Client: The target is a transposase, and the binder is an antibody Fv. How does the starting design sit?

Target: MTIKSRRKHSAAFKAKIALEAVCGERTVAELAQQYEVHLSQIADWKRLLLERATDVFGAPSAPTTPTVDLKELHAKIGQLTLEKDFLQAALSKAELLSVGR

Starting design: VH: QVQLQQSGPDVVRPGVSVKISCKGSGYLLTRSQPHWVKQSHAKSLEWIGVIFTSKGRTKYNQKFKGKAAITVDKSSSTAYLELARLTSEDSAIYYCASVGVFGTDDYWGQGTSVTVSS VL: DIVLTQSPATLSVTPGDSVSLSCRASQTVVRELHWYQQKSHESPRLLIKYATFRASGIPSRFSGSGSGTDFTLSINSVETEDFGMYFCQQSAAYPFTFGAGTKLELK

Folding the sequences together gives this model.
Amino acid sequence: MTIKSRRKHSAAFKAKIALEAVCGERTVAELAQQYEVHLSQIADWKRLLLERATDVFGAPSAPTTPTVDLKELHAKIGQLTLEKDFLQAALSKAELLSVGR
Amino acid sequence: QVQLQQSGPDVVRPGVSVKISCKGSGYLLTRSQPHWVKQSHAKSLEWIGVIFTSKGRTKYNQKFKGKAAITVDKSSSTAYLELARLTSEDSAIYYCASVGVFGTDDYWGQGTSVTVSS
Amino acid sequence: DIVLTQSPATLSVTPGDSVSLSCRASQTVVRELHWYQQKSHESPRLLIKYATFRASGIPSRFSGSGSGTDFTLSINSVETEDFGMYFCQQSAAYPFTFGAGTKLELK
């Protein structure tokens, strides 16, 4: 039985492990054991890297929405008790990210 | 054009060793990991092991530890499989395969038949 | 070792039929499952890598699906050059293992 403590994984940590998985010297099973991370998490990180690799080399982006995550935006608004005009702008951007208008 | 060319078939007596070569054209071997696979029945494929060419590290299927030795000669772009103390159970076709990193194709040699006869 | 069980052992079909080949793993291989074709007197040829990605030069009539323990290779409208053996292989854990294969043959 393996007891696994909950850790927050930085983007750098995920990228490192995903790259190691793509390089193929260690299997996803070996990486799971070595870094004490669930096998399915490593598989997800590897898949995301493989599917999103072109985002690294994509064309210059047009002026678009800020790179603020919707969940993070909601949490920041709730914790900071920001003014309503800021919240409306943030929610409008979140609507653009989630579904077509 | 990338190819993996294996050495020709061997018919040997029990108890001897054989060494199978797998020559890659170009830099394929330096950018990939040569694997060896045994096919003793038309439907029965067994992974023997791999060599990671940058450091020469090997990984073996436990079933083949003590039987198989995988090496590489980087200067000639050639991987080798040596099989020790052959028995009739070692009679098979042996393949080398070069597995690429993300976005590359797998390449397989043509296979090398080893027949152990008394 | 991860056991890969392929079914059926043999499929007898007529050209133009569509077929599905099954591969089941004894434990999760997530998406580290690959499909190979082997015709008589030839080396294995990679068809599908990582469960769903077609290898270079493989016709679109071949497709793969599944994750975890249950995987399927589908051939839409079998052609005469498709007859032969089909193997699944996992790379999720050492040692790498193969299924026993499915023979696709003319009815």

Consultant: Structures and binding changes alike are computed here, not measured in the lab. Numbering is sequential along each chain; H: and L: mark the heavy and light chains, and unprefixed residues are the target's.

The Fv straddles a target loop and neighboring helices. H:Arg57 and H:Lys59 form salt bridges with Glu25 and Glu30, while H:Val101 and H:Phe102 rest on Val22. L:Ala92 and L:Tyr94 hydrogen-bond along the loop. L:Glu32 pairs with Lys46, L:Tyr50 lies against that lysine, and L:Arg31 sits beside Arg47.

Client: What happens with H:V101F and L:Y94Q?

Consultant: The variant ties with the parent sequence in silico. The pose shifts, and CDR-H3's new phenylalanine meets Phe86 instead of Val22. In CDR-L3, glutamine keeps Thr27 but loses tyrosine's Glu30 contact and bond to the Glu25 backbone. H:Lys59 picks up that backbone, perhaps compensating.

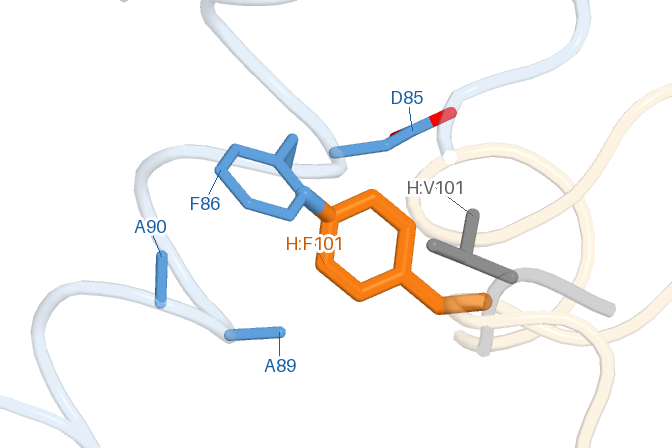
H:V101F near Phe86 and Ala89, with the old side chain overlaid in gray, the new in orange and target residues in blue. Only one of the repeated predictions is pictured each time, with dashes for its possible hydrogen bonds; a bond that most other predictions lack is treated as absent in the text.

Client: And L:E32I, L:Y50F and L:A92K?

Consultant: They underperform badly in silico, leaving no reliable pose. Isoleucine cannot make CDR-L1's salt bridge to Lys46, phenylalanine drops a hydroxyl, and lysine adds bulk and charge by Thr27 and Ala29. Any could contribute.

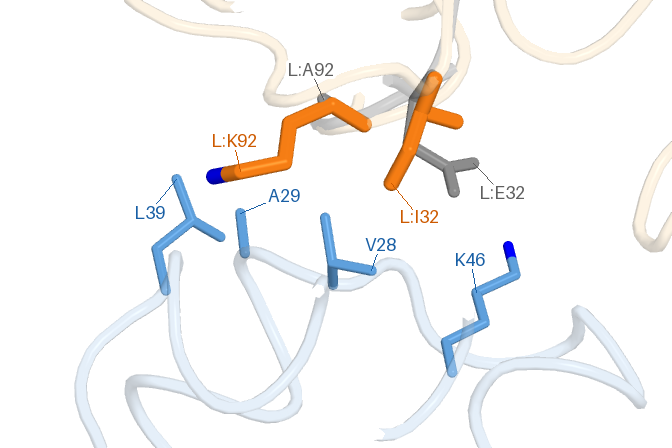
L:E32I and L:A92K on the earlier pose, near Val28, Ala29 and Lys46.

Client: How about H:R57I with H:F102W?

Consultant: This pair underperforms in silico, and its placement is uncertain. Isoleucine forfeits CDR-H2's salt bridge to Glu25, while tryptophan may crowd the spot phenylalanine fills at Val22 and Ala53.

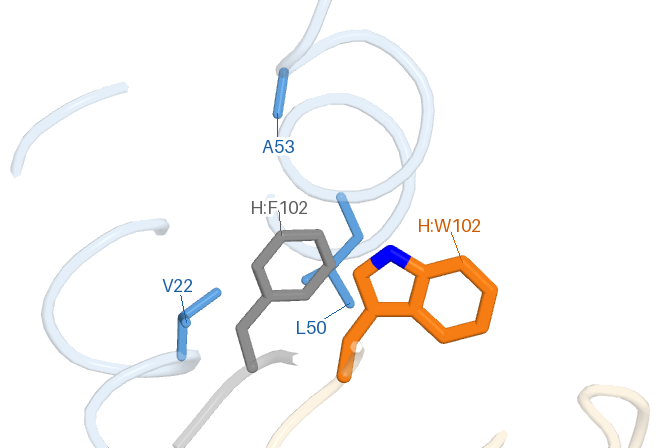
H:F102W on the earlier pose, near Val22, Leu50 and Ala53.

Client: What does L:Y94R do?

Consultant: It outperforms in silico and becomes the parent sequence. Arginine keeps the Thr27 contact and Glu25 backbone bond, adds a bond to the Gly24 backbone, and takes over the Glu30 salt bridge from H:Lys59. A long, positive hydrogen-bond donor seems well matched to this acidic loop. L:Phe96 also settles against Thr27.

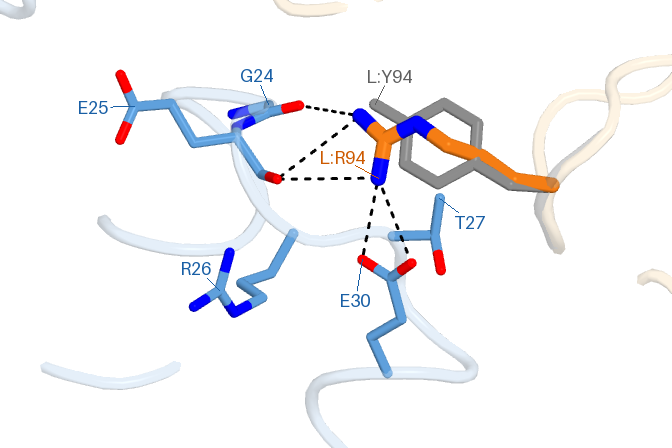
L:Y94R overlaid near Gly24, Glu25, Thr27 and Glu30.

Client: And H:T53M with L:A93T?

Consultant: The result is level in silico. H:53 in CDR-H2 makes no lasting contact either way, and L:93 still only grazes Thr27 and Ala29. A new bond from H:Ser54 to Glu25 brings no evident gain.

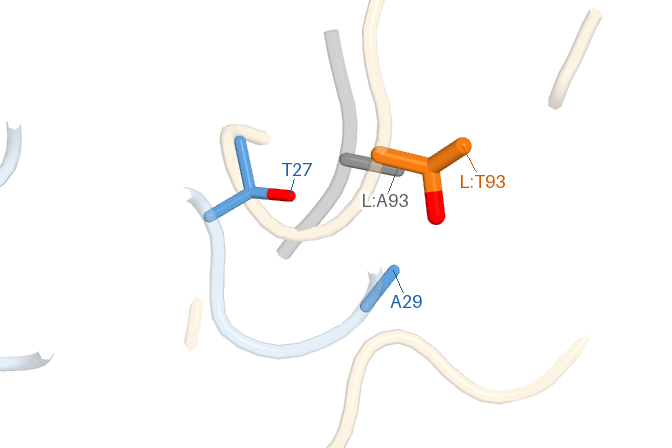
L:A93T near Thr27 and Ala29.

Client: What about L:R31L, L:A93Q and L:R94Y?

Consultant: That variant underperforms in silico. Leucine stays against Arg47 without arginine's repelling charge, and glutamine remains peripheral. Tyrosine, however, gives up the Glu30 salt bridge and Glu25 backbone bond, the likeliest cost given arginine's earlier gain.

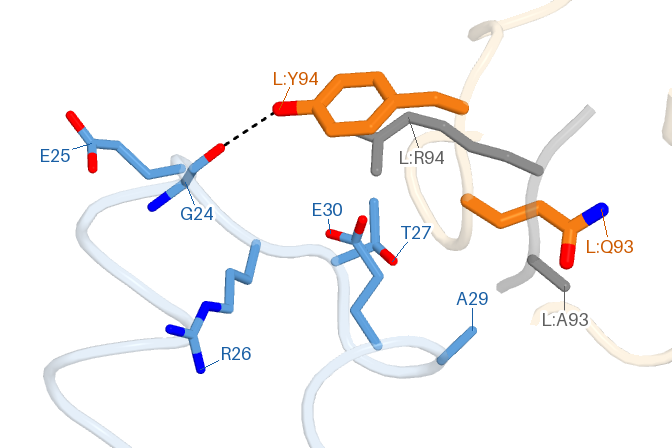
L:R94Y and L:A93Q near Glu25, Thr27, Ala29 and Glu30.

Client: How do L:R31T and L:A92V fare?

Consultant: Together they outperform in silico, and both are carried forward. Threonine removes the positive charge beside Arg47, which now hydrogen-bonds to L:Thr52 and the L:Tyr50 backbone. Valine retains alanine's backbone bonds to Thr27 and Ala29 and adds hydrophobic contact with Val28. Either change could account for the gain.

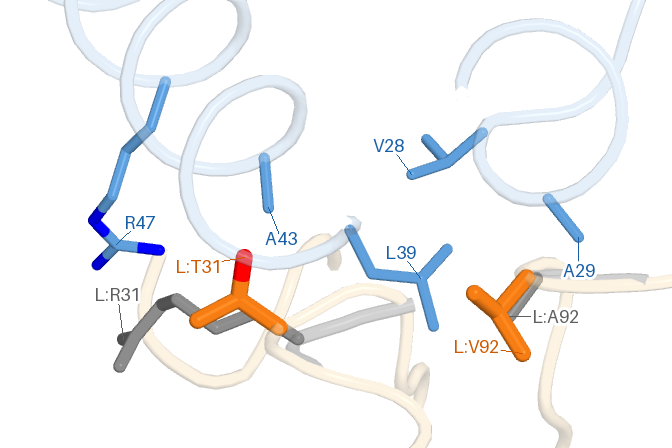
L:A92V and L:R31T near Val28, Ala29, Ala43 and Arg47.

Client: And L:V30I, L:E32D and L:R94Y?

Consultant: These underperform sharply in silico, with no dependable pose. Isoleucine enlarges the CDR-L1 residue against Leu39, Ser40 and Ala43. Aspartate keeps the charge but may fall short of Lys46, and tyrosine again removes Glu30's charged partner.

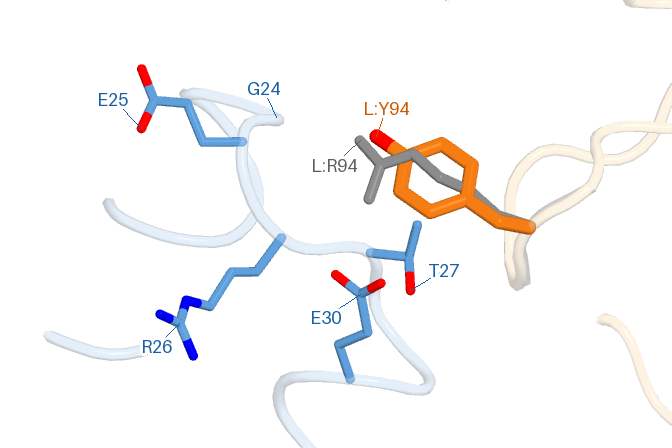
L:R94Y on the earlier pose, near Gly24, Glu25 and Glu30.

Client: What comes of L:V30Y, L:E32V and L:F96Q?

Consultant: The variant underperforms heavily in silico and cannot be placed with confidence. Tyrosine may be too bulky beside Leu39 and Ala43, valine cannot pair with Lys46, and glutamine removes CDR-L3's ring from Thr27. Every variant replacing L:Glu32 fares this way, though none isolates it.

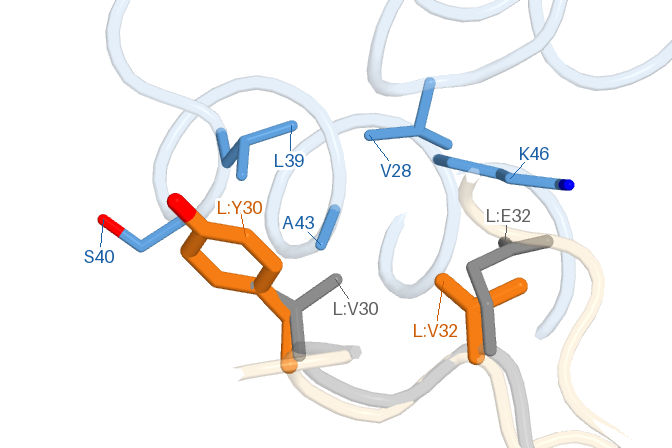
L:V30Y and L:E32V on the earlier pose, near Leu39, Ala43 and Lys46.

Client: How about H:D106E, L:V30A and L:F53M?

Consultant: The trio outperforms in silico, giving a new parent sequence. Alanine only brushes Leu39, Ser40 and Ala43, where valine packed. In CDR-L2, methionine trades phenylalanine's Arg47 contact for Leu50 and keeps Glu51. H:106 makes no stable contact, and the L:Tyr50 backbone bond to Arg47 goes. Smaller or more flexible side chains may let the helices seat better, but the credit is unresolved.

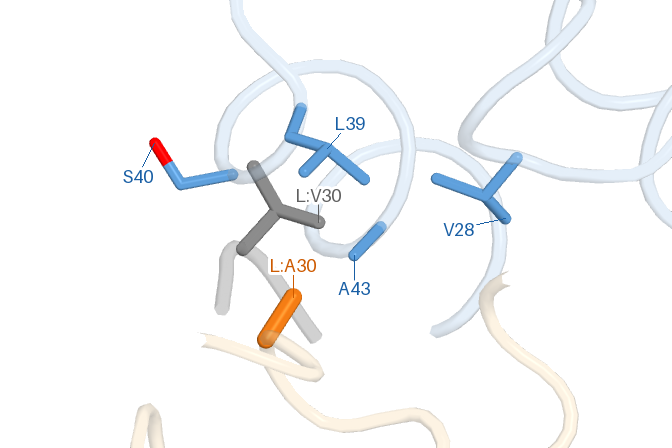
L:V30A near Leu39, Ser40 and Ala43.

Client: And H:G103R, L:T31S and L:F96I?

Consultant: In silico, they underperform. Serine loosens threonine's contact with Arg47, and isoleucine loses phenylalanine's with Thr27. CDR-H3's glycine skimmed Leu50, whereas arginine finds no steady partner. H:Phe102 gains Leu50, apparently too little to compensate.

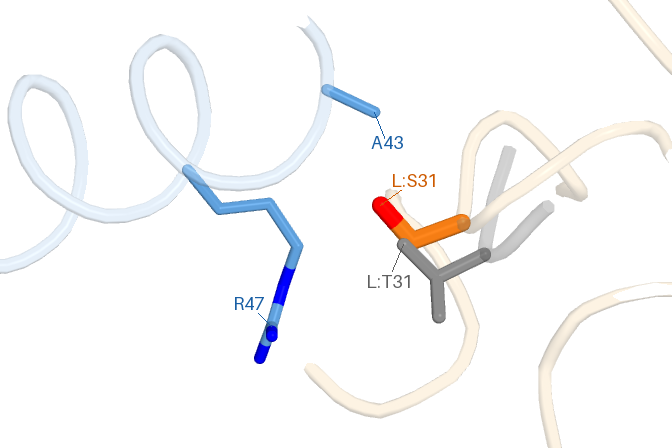
L:T31S near Ala43 and Arg47.

Client: What about H:K55R, H:R57I and L:T52S?

Consultant: They match the parent sequence in silico. Isoleucine loses the Glu25 salt bridge, but H:Arg55 supplies one where lysine had no contact, suggesting that the charge can come from either CDR-H2 position. Serine keeps the Arg47 bond. New CDR-H3 contacts with Leu91 and Arg101 bring no net gain.

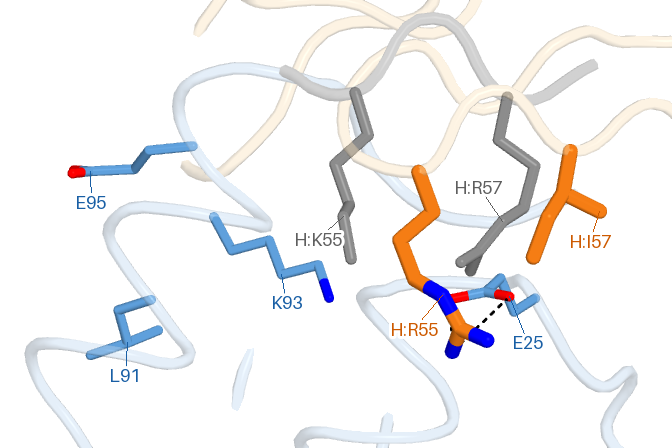
H:K55R and H:R57I near Glu25, Leu91 and Glu95.

Client: And H:K55R alone?

Consultant: It makes little difference in silico. Here the arginine hydrogen-bonds to Ser92 instead, while H:Arg57 loses its Glu25 salt bridge, possibly an even trade.

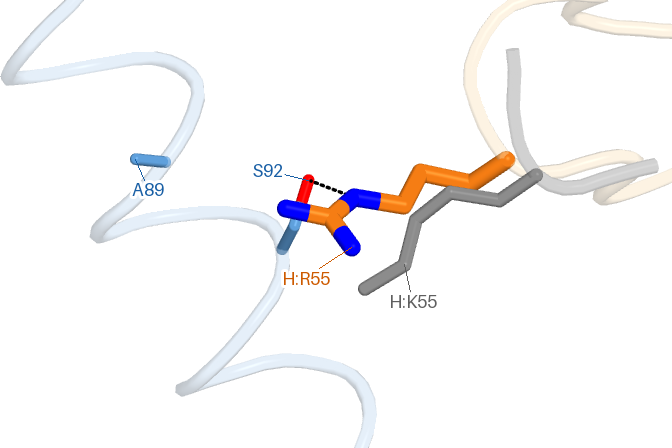
H:K55R overlaid near Ala89 and Ser92.

Client: What do H:T53P, H:V99I and H:V101P do?

Consultant: The variant holds level in silico. Although the pose shifts, none of these heavy-chain loop positions consistently touches the target before or after, which may explain the tolerance for proline.

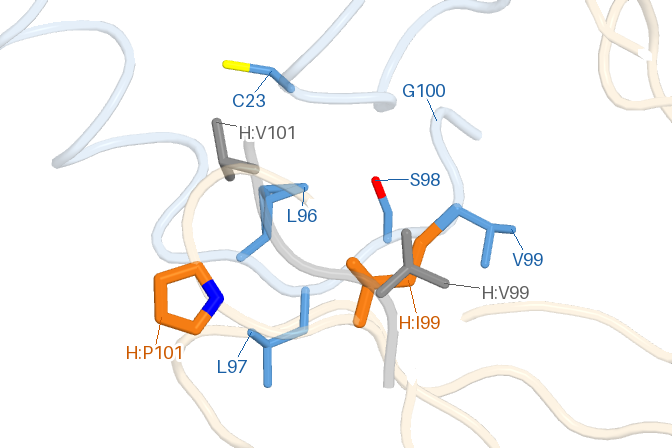
H:V99I and H:V101P near the target's Cys23, Leu96 and Leu97.

Client: How about H:K55R, H:F102L and H:T104H?

Consultant: They come out about even in silico. Leucine gives up phenylalanine's packing against Leu19 and Val22 for glancing contacts, histidine newly grazes Leu50 and Ala53, and arginine finds no partner. The ring at H:102 thus seems dispensable in this combination.

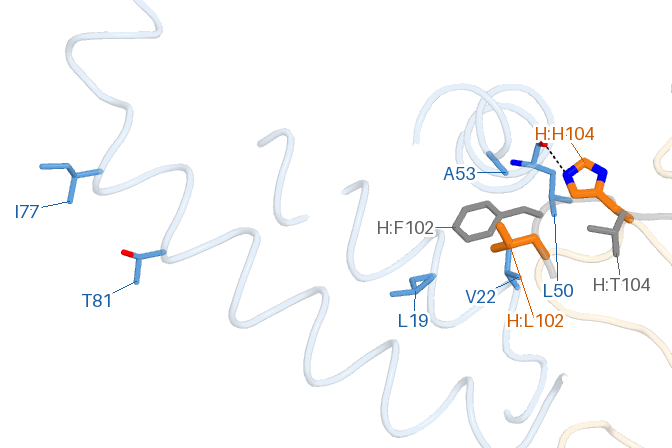
H:F102L and H:T104H near Leu19, Val22, Leu50 and Ala53.

Client: And L:T52S by itself?

Consultant: It is neutral in silico. Both side chains hydrogen-bond to Arg47, so threonine's methyl group appears unimportant.

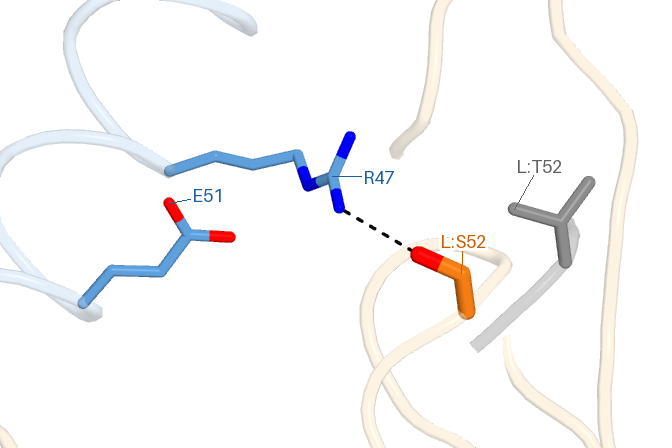
L:T52S near Arg47 and Glu51.

Client: What does L:Y50K do?

Consultant: It underperforms by a wide margin in silico. Tyrosine lies across Lys46, Arg47 and Leu50 from CDR-L2. Lysine loses that packing and puts a positive charge next to Lys46, and both effects probably hurt.

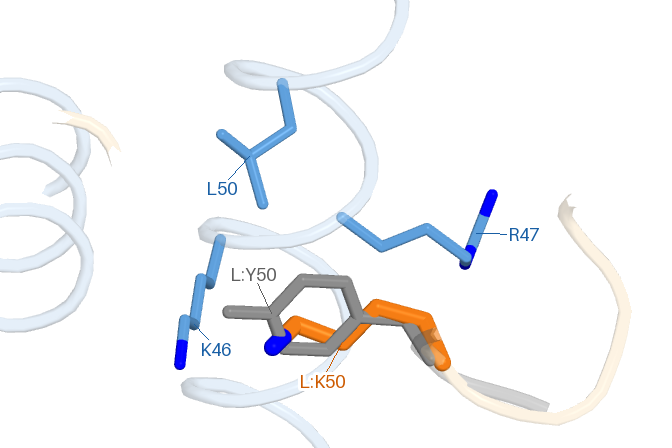
L:Y50K near Lys46, Arg47 and Leu50.

Client: And H:V101P alone?

Consultant: It performs on par in silico, consistent with neither valine nor proline holding a target contact in this pose.

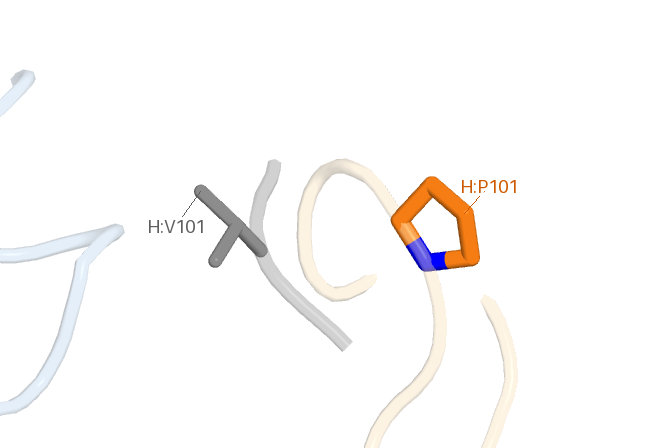
H:V101P overlaid, with no target residue close enough to draw.

Client: Which design is best overall?

Consultant: The one carrying L:Y94R, L:R31T, L:A92V, H:D106E, L:V30A and L:F53M. It far outperforms the start in silico, though confidence in its predicted interface is moderate.

Final design: VH: QVQLQQSGPDVVRPGVSVKISCKGSGYLLTRSQPHWVKQSHAKSLEWIGVIFTSKGRTKYNQKFKGKAAITVDKSSSTAYLELARLTSEDSAIYYCASVGVFGTDEYWGQGTSVTVSS VL: DIVLTQSPATLSVTPGDSVSLSCRASQTVATELHWYQQKSHESPRLLIKYATMRASGIPSRFSGSGSGTDFTLSINSVETEDFGMYFCQQSVARPFTFGAGTKLELK

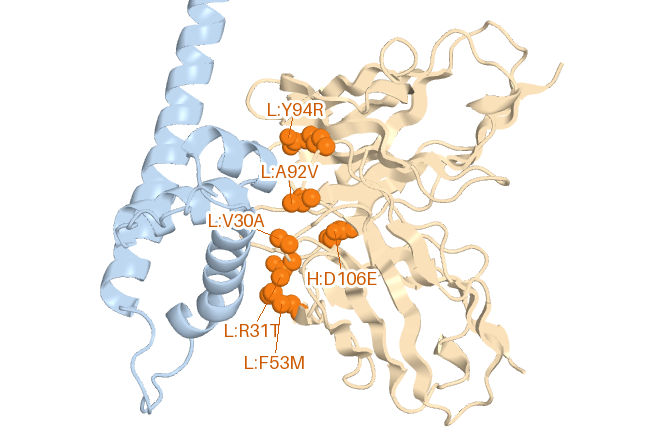
The final complex, with the target pale blue, the binder pale orange and changed side chains as orange spheres.

Client: So what does this target want from a binder?

Consultant: The predictions favor complementary charge and modestly sized packing residues, mostly on the light chain. The acidic loop suits arginine at L:94 for Glu30 and the nearby backbone, plus a positive CDR-H2 residue for Glu25. The basic helix suits tyrosine at L:50, glutamate at L:32 for Lys46, and a hydroxyl at L:52 for Arg47.

With less certainty, since they changed in groups, the predictions favor alanine at L:30, threonine at L:31, methionine at L:53, valine at L:92, phenylalanine at L:96 and a hydrophobic residue no larger than phenylalanine at H:102. They argue against positive charge facing Lys46 or Arg47, extra bulk at L:30, and shortening or neutralizing L:Glu32.